Interviewer: The surface in question is a patch of helices and loop on an anti-sigma factor antagonist from bacteria, and the binder covering it is a nanobody. Here are the two starting chains.

Target sequence: MELSEKKAGKVTVLTLDGRLDASSATDFKDTIKRLIGNNEKFLVIDMKDVTFVDSTGLGGLISCLRNINKANGEIKISSLRDDVRAIFELTRLHSLFEIFHDEQTAVAHFED
Starting nanobody: EVQLVESGGGLVQAGGSLRLSCVASGIPTNFDLAAWYRQPPGNERDWVATILEDFLKYADSVKGRFTVSRDNAKNTLYLQMNSLEPEDTATYYCWDGNIQIWGQGTLVTVSS

Designer: Residues are numbered sequentially along each chain. On the target, the patch runs from the loop at Phe52 to Asp54 into the helix from Ser55 to Arg66, then across to a second stretch from Ile87 to Leu96. It is largely greasy, with leucines and isoleucines, but Ser55, Thr91 and exposed backbone offer hydrogen bonds, and Arg66 and Arg92 bring positive charge.

The binder's Leu33 and Leu52 sit against the target's Ser55 and Leu58, and its Phe55 against Leu93 and Leu96. Its Trp95 covers Ile87, Leu90 and Thr91. The side chains of the binder's Thr50 and Asn98 hydrogen-bond to the target's backbone at Thr91 and Ser55. Framework residues Tyr37, Trp47 and Trp102 fill in around Leu90 and Arg92.

Interviewer: How far can these results be trusted?

Designer: Both the structures and the verdicts on binding are computed; no experiment stands behind them. Each variant is compared with the incumbent, the best design so far.

Interviewer: The first variant has four mutations: Thr50 to Asn and Phe55 to Ser in CDR2, and Asn98 to Gly and Gln100 to Arg in CDR3. How does it fare?

Designer: Predicted affinity falls sharply, and the starting design remains the incumbent. The model no longer places these residues reliably on the target. Before, Thr50 and Asn98 supply hydrogen bonds, Phe55 covers Leu93 and Leu96, and Gln100 only grazes the loop. Glycine has no side chain to replace Asn98's bond, which may contribute, but the four mutations can't be separated.

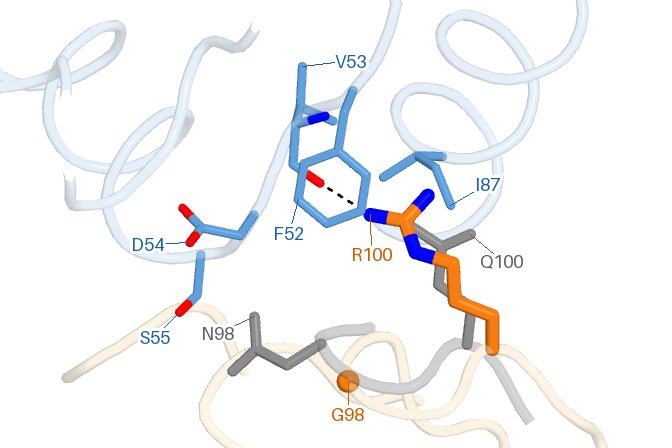
Close-up of Gln100 to Arg and Asn98 to Gly, with old side chains gray, new ones orange, and the target's Phe52, Val53, Asp54, Ser55 and Ile87 blue. In every panel, a dashed line is a polar contact in that particular model; the text follows the consensus of the predictions, so the two can differ.

Interviewer: Next is a single mutation in CDR2, Leu52 to Tyr.

Designer: It is predicted to be strongly damaging, so Leu52 stays. Leucine touches the target's Ser55, Leu58, Ile62 and Leu93. Tyrosine keeps only Ile62 from that set, adding contact and a backbone hydrogen bond at Gly59. Elsewhere, the binder's Asn98 loses its bond to Ser55, while Lys57 gains one to the backbone of Arg92. My inference is that tyrosine's polar hydroxyl suits this greasy spot poorly.

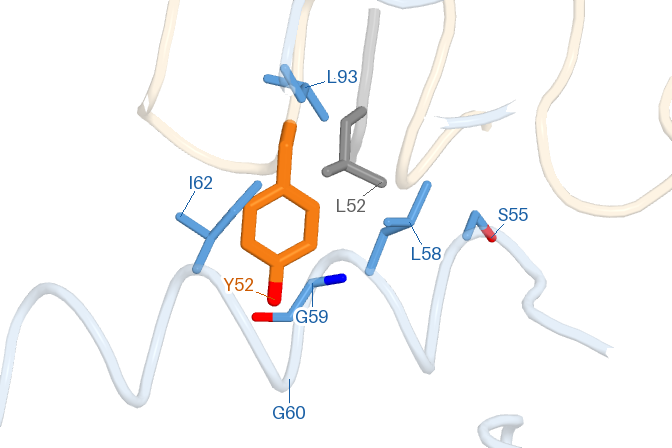
Close-up of Leu52 to Tyr beside the target's Ser55, Leu58, Gly59, Gly60, Ile62 and Leu93.

Interviewer: And Leu52 to Lys, at the same position?

Designer: Computed binding goes down steeply, and the incumbent is unchanged. Lysine hydrogen-bonds to both the backbone and side chain of the target's Ser55 and still touches Leu93, but contact with Leu58 and Ile62 disappears. The binder's Asp32 and Lys57 even pick up new hydrogen bonds. A likely reason is that a charged group is costly among greasy neighbors, and the added polar bonds don't make up for it.

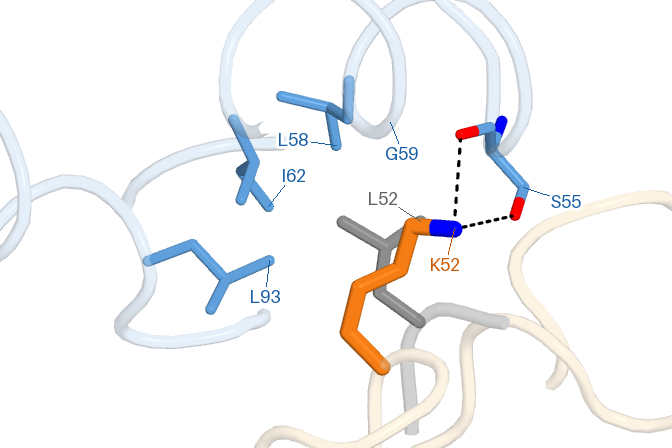
Close-up of Leu52 to Lys beside the target's Ser55, Leu58, Gly59, Ile62 and Leu93.

Interviewer: One residue along in CDR2, Glu53 to Phe.

Designer: Predicted affinity rises, and Phe53 is carried forward in a new incumbent. Glutamate makes only faint contact with the target's Ser55, Thr56 and Gly59, whereas phenylalanine sits firmly against Ser55 and Thr56. Lys57 also gains a hydrogen bond to the backbone of Arg92, though Leu52 gives up Leu93. The gain plausibly comes from a broad aromatic ring covering surface that the charged side chain leaves mostly open.

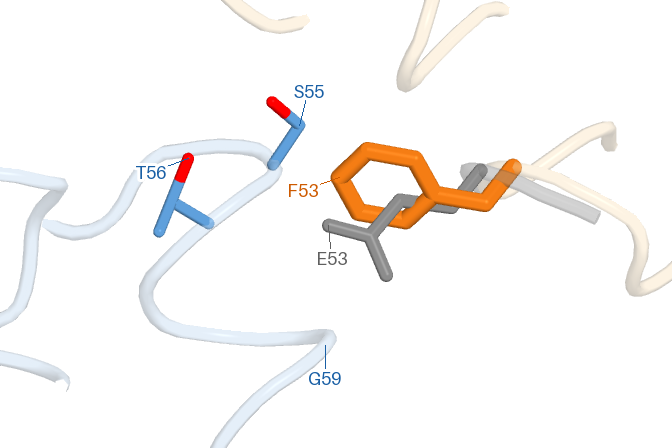
Close-up of Glu53 to Phe beside the target's Ser55, Thr56 and Gly59.

Interviewer: Thr50 to Gln, also in CDR2?

Designer: This one is predicted to destabilize the complex severely, and Thr50 is kept. Threonine touches the target's Thr91 and hydrogen-bonds to its backbone. With glutamine, the model finds no dependable placement for the residue. Glutamine is longer, so it may simply not fit where threonine does.

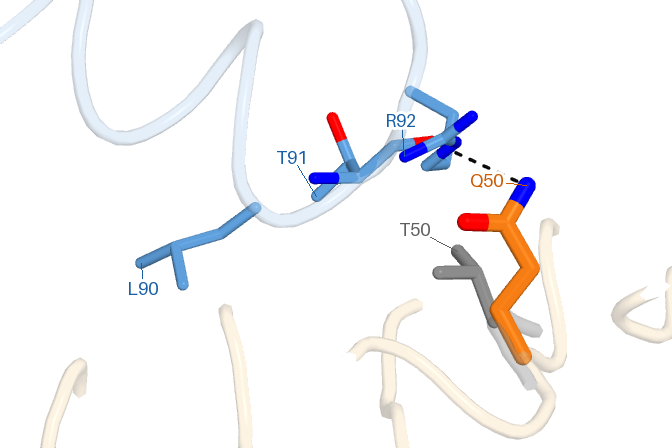
Close-up of Thr50 to Gln beside the target's Leu90, Thr91 and Arg92.

Interviewer: In CDR3, Asn98 to Asp.

Designer: Computed binding goes up, and Asp98 joins Phe53 in the incumbent. The contacts don't explain why. Both side chains hydrogen-bond to the backbone and side chain of the target's Ser55, and aspartate also brings a negative charge near the target's Asp54, which should count against it.

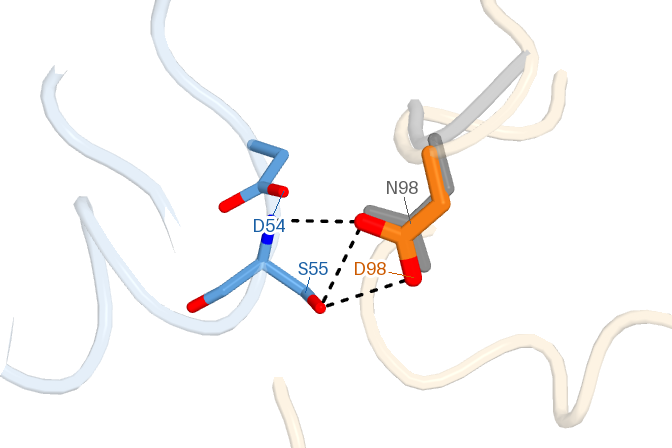
Close-up of Asn98 to Asp beside the target's Asp54 and Ser55.

Interviewer: Asp32 to Asn, in CDR1?

Designer: It is predicted to be tolerated, with binding essentially level, so the incumbent keeps Asp32. Old and new side chains alike only brush the target's Ser55. With so light a contact, the charge probably matters little here.

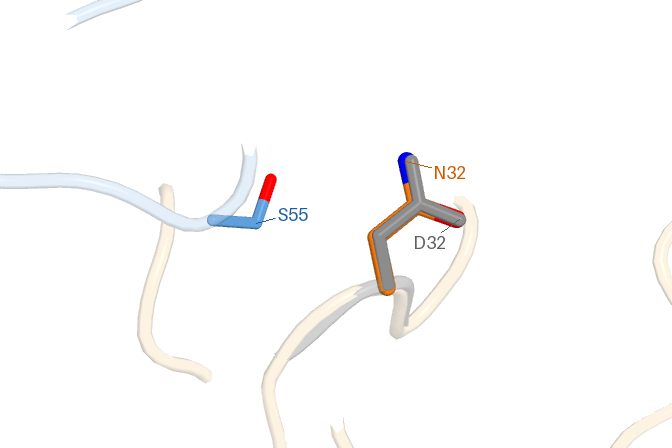
Close-up of Asp32 to Asn beside the target's Ser55.

Interviewer: Now four together: Leu52 to Asp, Phe53 to Gly and Phe55 to Tyr in CDR2, with Asp98 to Glu in CDR3.

Designer: Predicted affinity drops heavily, and none of the four is kept. In the incumbent, Leu52 covers Ser55 and Leu58, Phe53 rests on Ser55, Phe55 reaches Leu93 and Leu96, and Asp98 bonds to Ser55. In the variant, none of these positions is modelled reliably against the target. Putting a charge in place of Leu52 is a plausible contributor, but the share of each mutation is unknown.

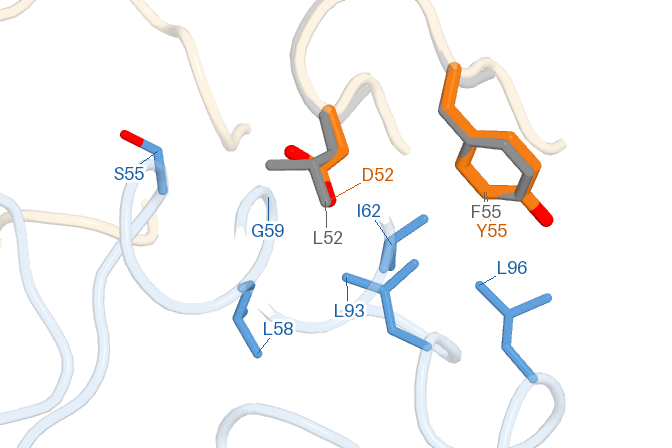
Close-up of Leu52 to Asp and Phe55 to Tyr, with the variant laid onto the earlier design's pose, beside the target's Ser55, Leu58, Gly59, Ile62, Leu93 and Leu96.

Interviewer: Another set of four: Thr50 to Ala, Phe53 to Tyr and Lys57 to Arg in CDR2, and Gly97 to Arg in CDR3.

Designer: The combination is predicted to be highly damaging, and the incumbent stands. The whole binder settles differently on the target. Ala50 touches Arg92 but loses the bond to Thr91's backbone. Tyr53 trades its contact with Ser55 for a backbone hydrogen bond there, and leans on Gly59 and Ile62. Arg57 keeps the bond to Ser95 but not the contact with Arg92, while Arg97 gains a bond to Val53's backbone and touches Ile87. Alanine's side chain cannot hydrogen-bond, which may be part of the trouble, though the set doesn't isolate it.

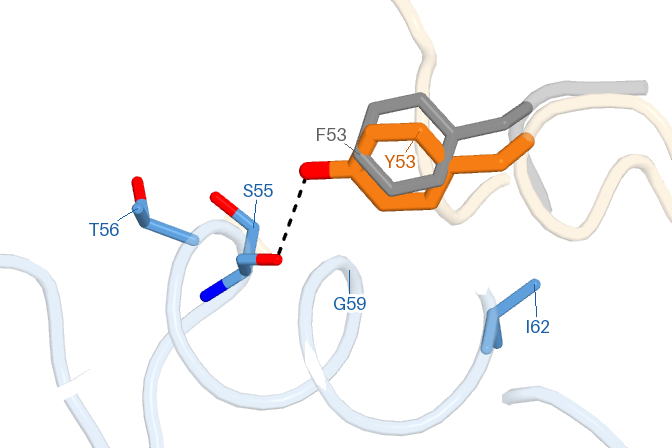
Close-up of Phe53 to Tyr, with the old binder laid onto the new pose, beside the target's Ser55, Thr56, Gly59 and Ile62.

Interviewer: Leu52 again, this time to Phe.

Designer: Computed binding holds about even, so leucine remains. Phenylalanine keeps the target's Leu58, gives up Ser55, and reaches Gly59, Ile62 and Leu93. Both side chains are nonpolar, which probably explains why the exchange is tolerated.

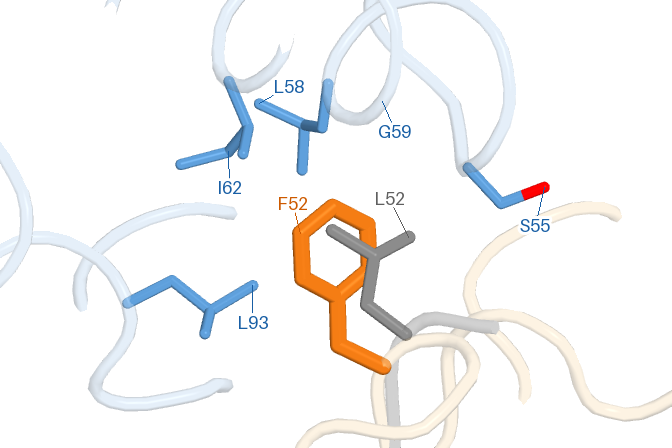
Close-up of Leu52 to Phe beside the target's Ser55, Leu58, Gly59, Ile62 and Leu93.

Interviewer: Then Asp32 to Ser and Ala35 to Phe in CDR1, Lys57 to Trp in CDR2, and Trp95 to Val in CDR3.

Designer: Together they are predicted to destabilize the complex badly, and the incumbent is unchanged. Trp57 gains broad contact with Ile62, Thr91, Leu93 and Leu96, and Phe35 now presses on Leu90 and Thr91. Phe55, though, is displaced from Leu93 and Leu96 toward Ile62 and Arg66, and Val95 no longer holds the ground Trp95 covers at Ile87, Leu90 and Thr91. Valine is much smaller than tryptophan, so that loss may weigh heavily, but the variant can't prove it. Ser32 grazes Ser55 just as Asp32 does.

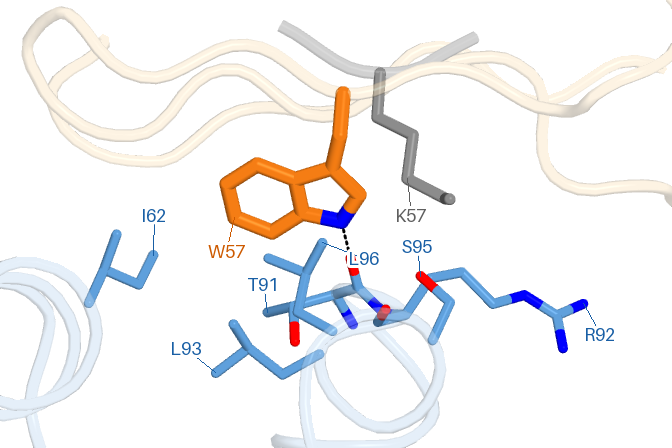
Close-up of Lys57 to Trp beside the target's Ile62, Thr91, Arg92, Leu93, Ser95 and Leu96.

Interviewer: Four more: Thr29 to Asn in CDR1, Phe55 to Leu and Lys57 to Met in CDR2, and Ile99 to Leu in CDR3.

Designer: As a set, they are predicted to be advantageous, and all four go into the incumbent. Leu55 moves its contact from Leu93 and Leu96 to Ile62. Met57 stays against Arg92 but drops the bond to Ser95. Leu52 gains Gly59 and Leu93, and Phe53 gains Gly59. Positions 29 and 99 don't meet the target before or after. Removing lysine's positive charge beside Arg92 may help, but the credit can't be divided.

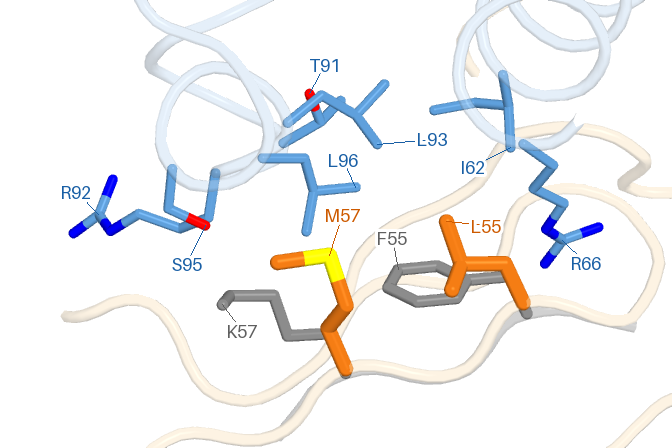
Close-up of Lys57 to Met and Phe55 to Leu beside the target's Ile62, Arg66, Thr91, Arg92, Leu93, Ser95 and Leu96.

Interviewer: Ala35 to Trp, in CDR1?

Designer: Predicted affinity collapses, and Ala35 stays. Alanine only skims the target's Leu90, and with tryptophan the model can't settle the residue on the surface. The likeliest reason is bulk: tryptophan is far larger than the alanine it replaces.

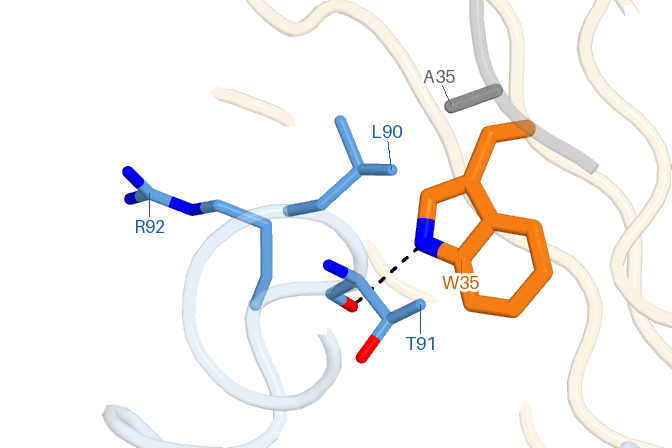
Close-up of Ala35 to Trp beside the target's Leu90, Thr91 and Arg92.

Interviewer: Leu55 to Ala, in CDR2.

Designer: Computed binding goes down, clearly though not drastically, and the incumbent keeps Leu55. Leucine rests on the target's Ile62, while alanine offers only a light touch on Arg66. Alanine is probably too short to cover that greasy neighbor.

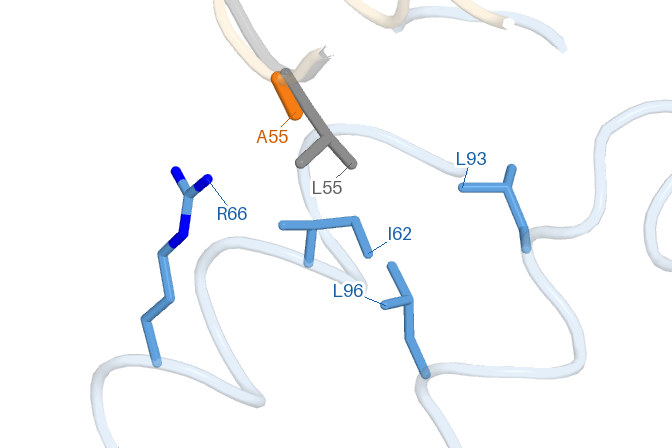
Close-up of Leu55 to Ala beside the target's Ile62, Arg66, Leu93 and Leu96.

Interviewer: Next, Leu52 to Phe, Phe53 to Thr and Leu55 to Glu in CDR2, with Asp98 to Ser in CDR3.

Designer: This variant is predicted to be severely damaging, and nothing from it is kept. Phe52 holds Leu58, Gly59 and Leu93 and adds Ile62, much as it does when tolerated alone in an earlier incumbent. Thr53 loses Ser55, Thr56 and Gly59. Glu55 swaps Ile62 for a salt bridge with Arg66, and Ser98 keeps the bond to Ser55's side chain but not the one to its backbone. Perhaps the salt bridge can't repay the lost nonpolar cover, though the mutations aren't tested separately.

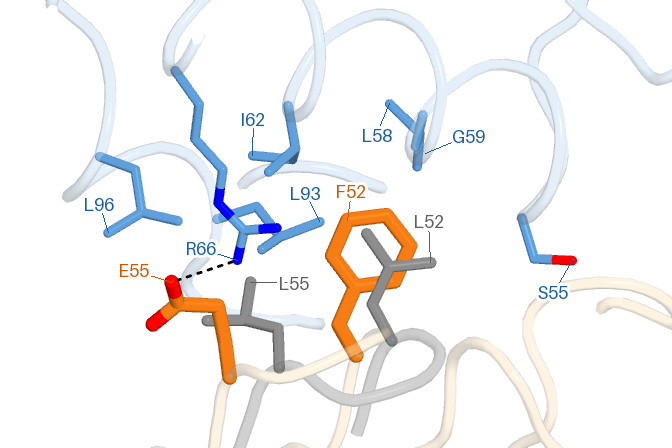
Close-up of Leu52 to Phe and Leu55 to Glu beside the target's Ser55, Leu58, Gly59, Ile62, Arg66, Leu93 and Leu96.

Interviewer: And Leu33 to Met in CDR1, Thr50 to Pro and Leu55 to Met in CDR2, and Gln100 to Tyr in CDR3?

Designer: Predicted affinity falls a long way, and the incumbent stands. Most of the new contacts look generous: Met33 spreads over Asp54, Ser55, Leu58, Ile87 and Thr91, Met55 adds Leu96 to Ile62, and Tyr100 touches Phe52 and Ile87 and bonds to Val53's backbone. Pro50, however, touches Thr91 and Arg92 without the hydrogen bond. Proline's side chain can't form one, which may matter most, but that remains a guess in a set of four.

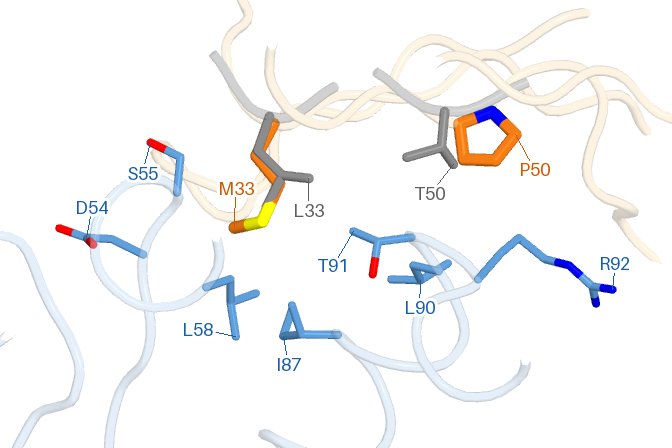
Close-up of Leu33 to Met and Thr50 to Pro beside the target's Asp54, Ser55, Leu58, Ile87, Leu90, Thr91 and Arg92.

Interviewer: So which design comes out on top?

Designer: The incumbent carrying Asn29, Phe53, Leu55, Met57, Asp98 and Leu99. Its computed binding is far better than the starting design's.

Final nanobody: EVQLVESGGGLVQAGGSLRLSCVASGIPNNFDLAAWYRQPPGNERDWVATILFDLLMYADSVKGRFTVSRDNAKNTLYLQMNSLEPEDTATYYCWDGDLQIWGQGTLVTVSS

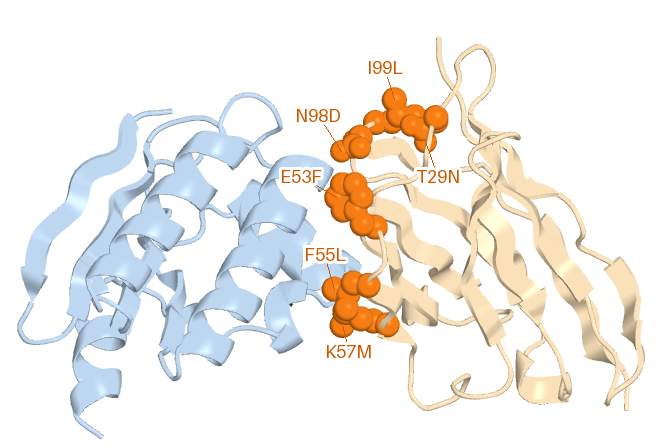
The whole final complex, with the target pale blue, the binder pale orange, and the side chains that differ from the start as orange spheres.

Interviewer: What, then, does this target want from a binder?

Designer: The predictions favor nonpolar cover over the helices, pinned by a few well-placed hydrogen bonds. At position 52 they favor a nonpolar side chain: leucine serves, phenylalanine is tolerated, and tyrosine and lysine are each damaging alone. Position 53 does better with phenylalanine than glutamate against Ser55 and Thr56. At 55, leucine beats alanine, so some greasy bulk near Ile62 helps.

Thr50 is best left alone. Glutamine fails there by itself, and asparagine, alanine and proline appear only in losing sets. At 98, aspartate is favored over asparagine for reasons the contacts don't show; glycine, glutamate and serine all sit in losing combinations. Position 35 should stay small, since tryptophan alone is damaging.

Some lessons are looser. Met57 arrives within a winning set, so its own worth is unproven, as is that of Asn29 and Leu99. Trp95 looks important for covering Ile87, Leu90 and Thr91, but its one replacement comes with other mutations. Tyr37, Trp47 and Trp102 touch the target and are never varied. Position 32 accepts aspartate or asparagine equally.

What to avoid is charge or added polarity at 52, excess bulk at 35, and the assumption that more contacts mean better binding: several losing variants gain hydrogen bonds, and one gains a salt bridge.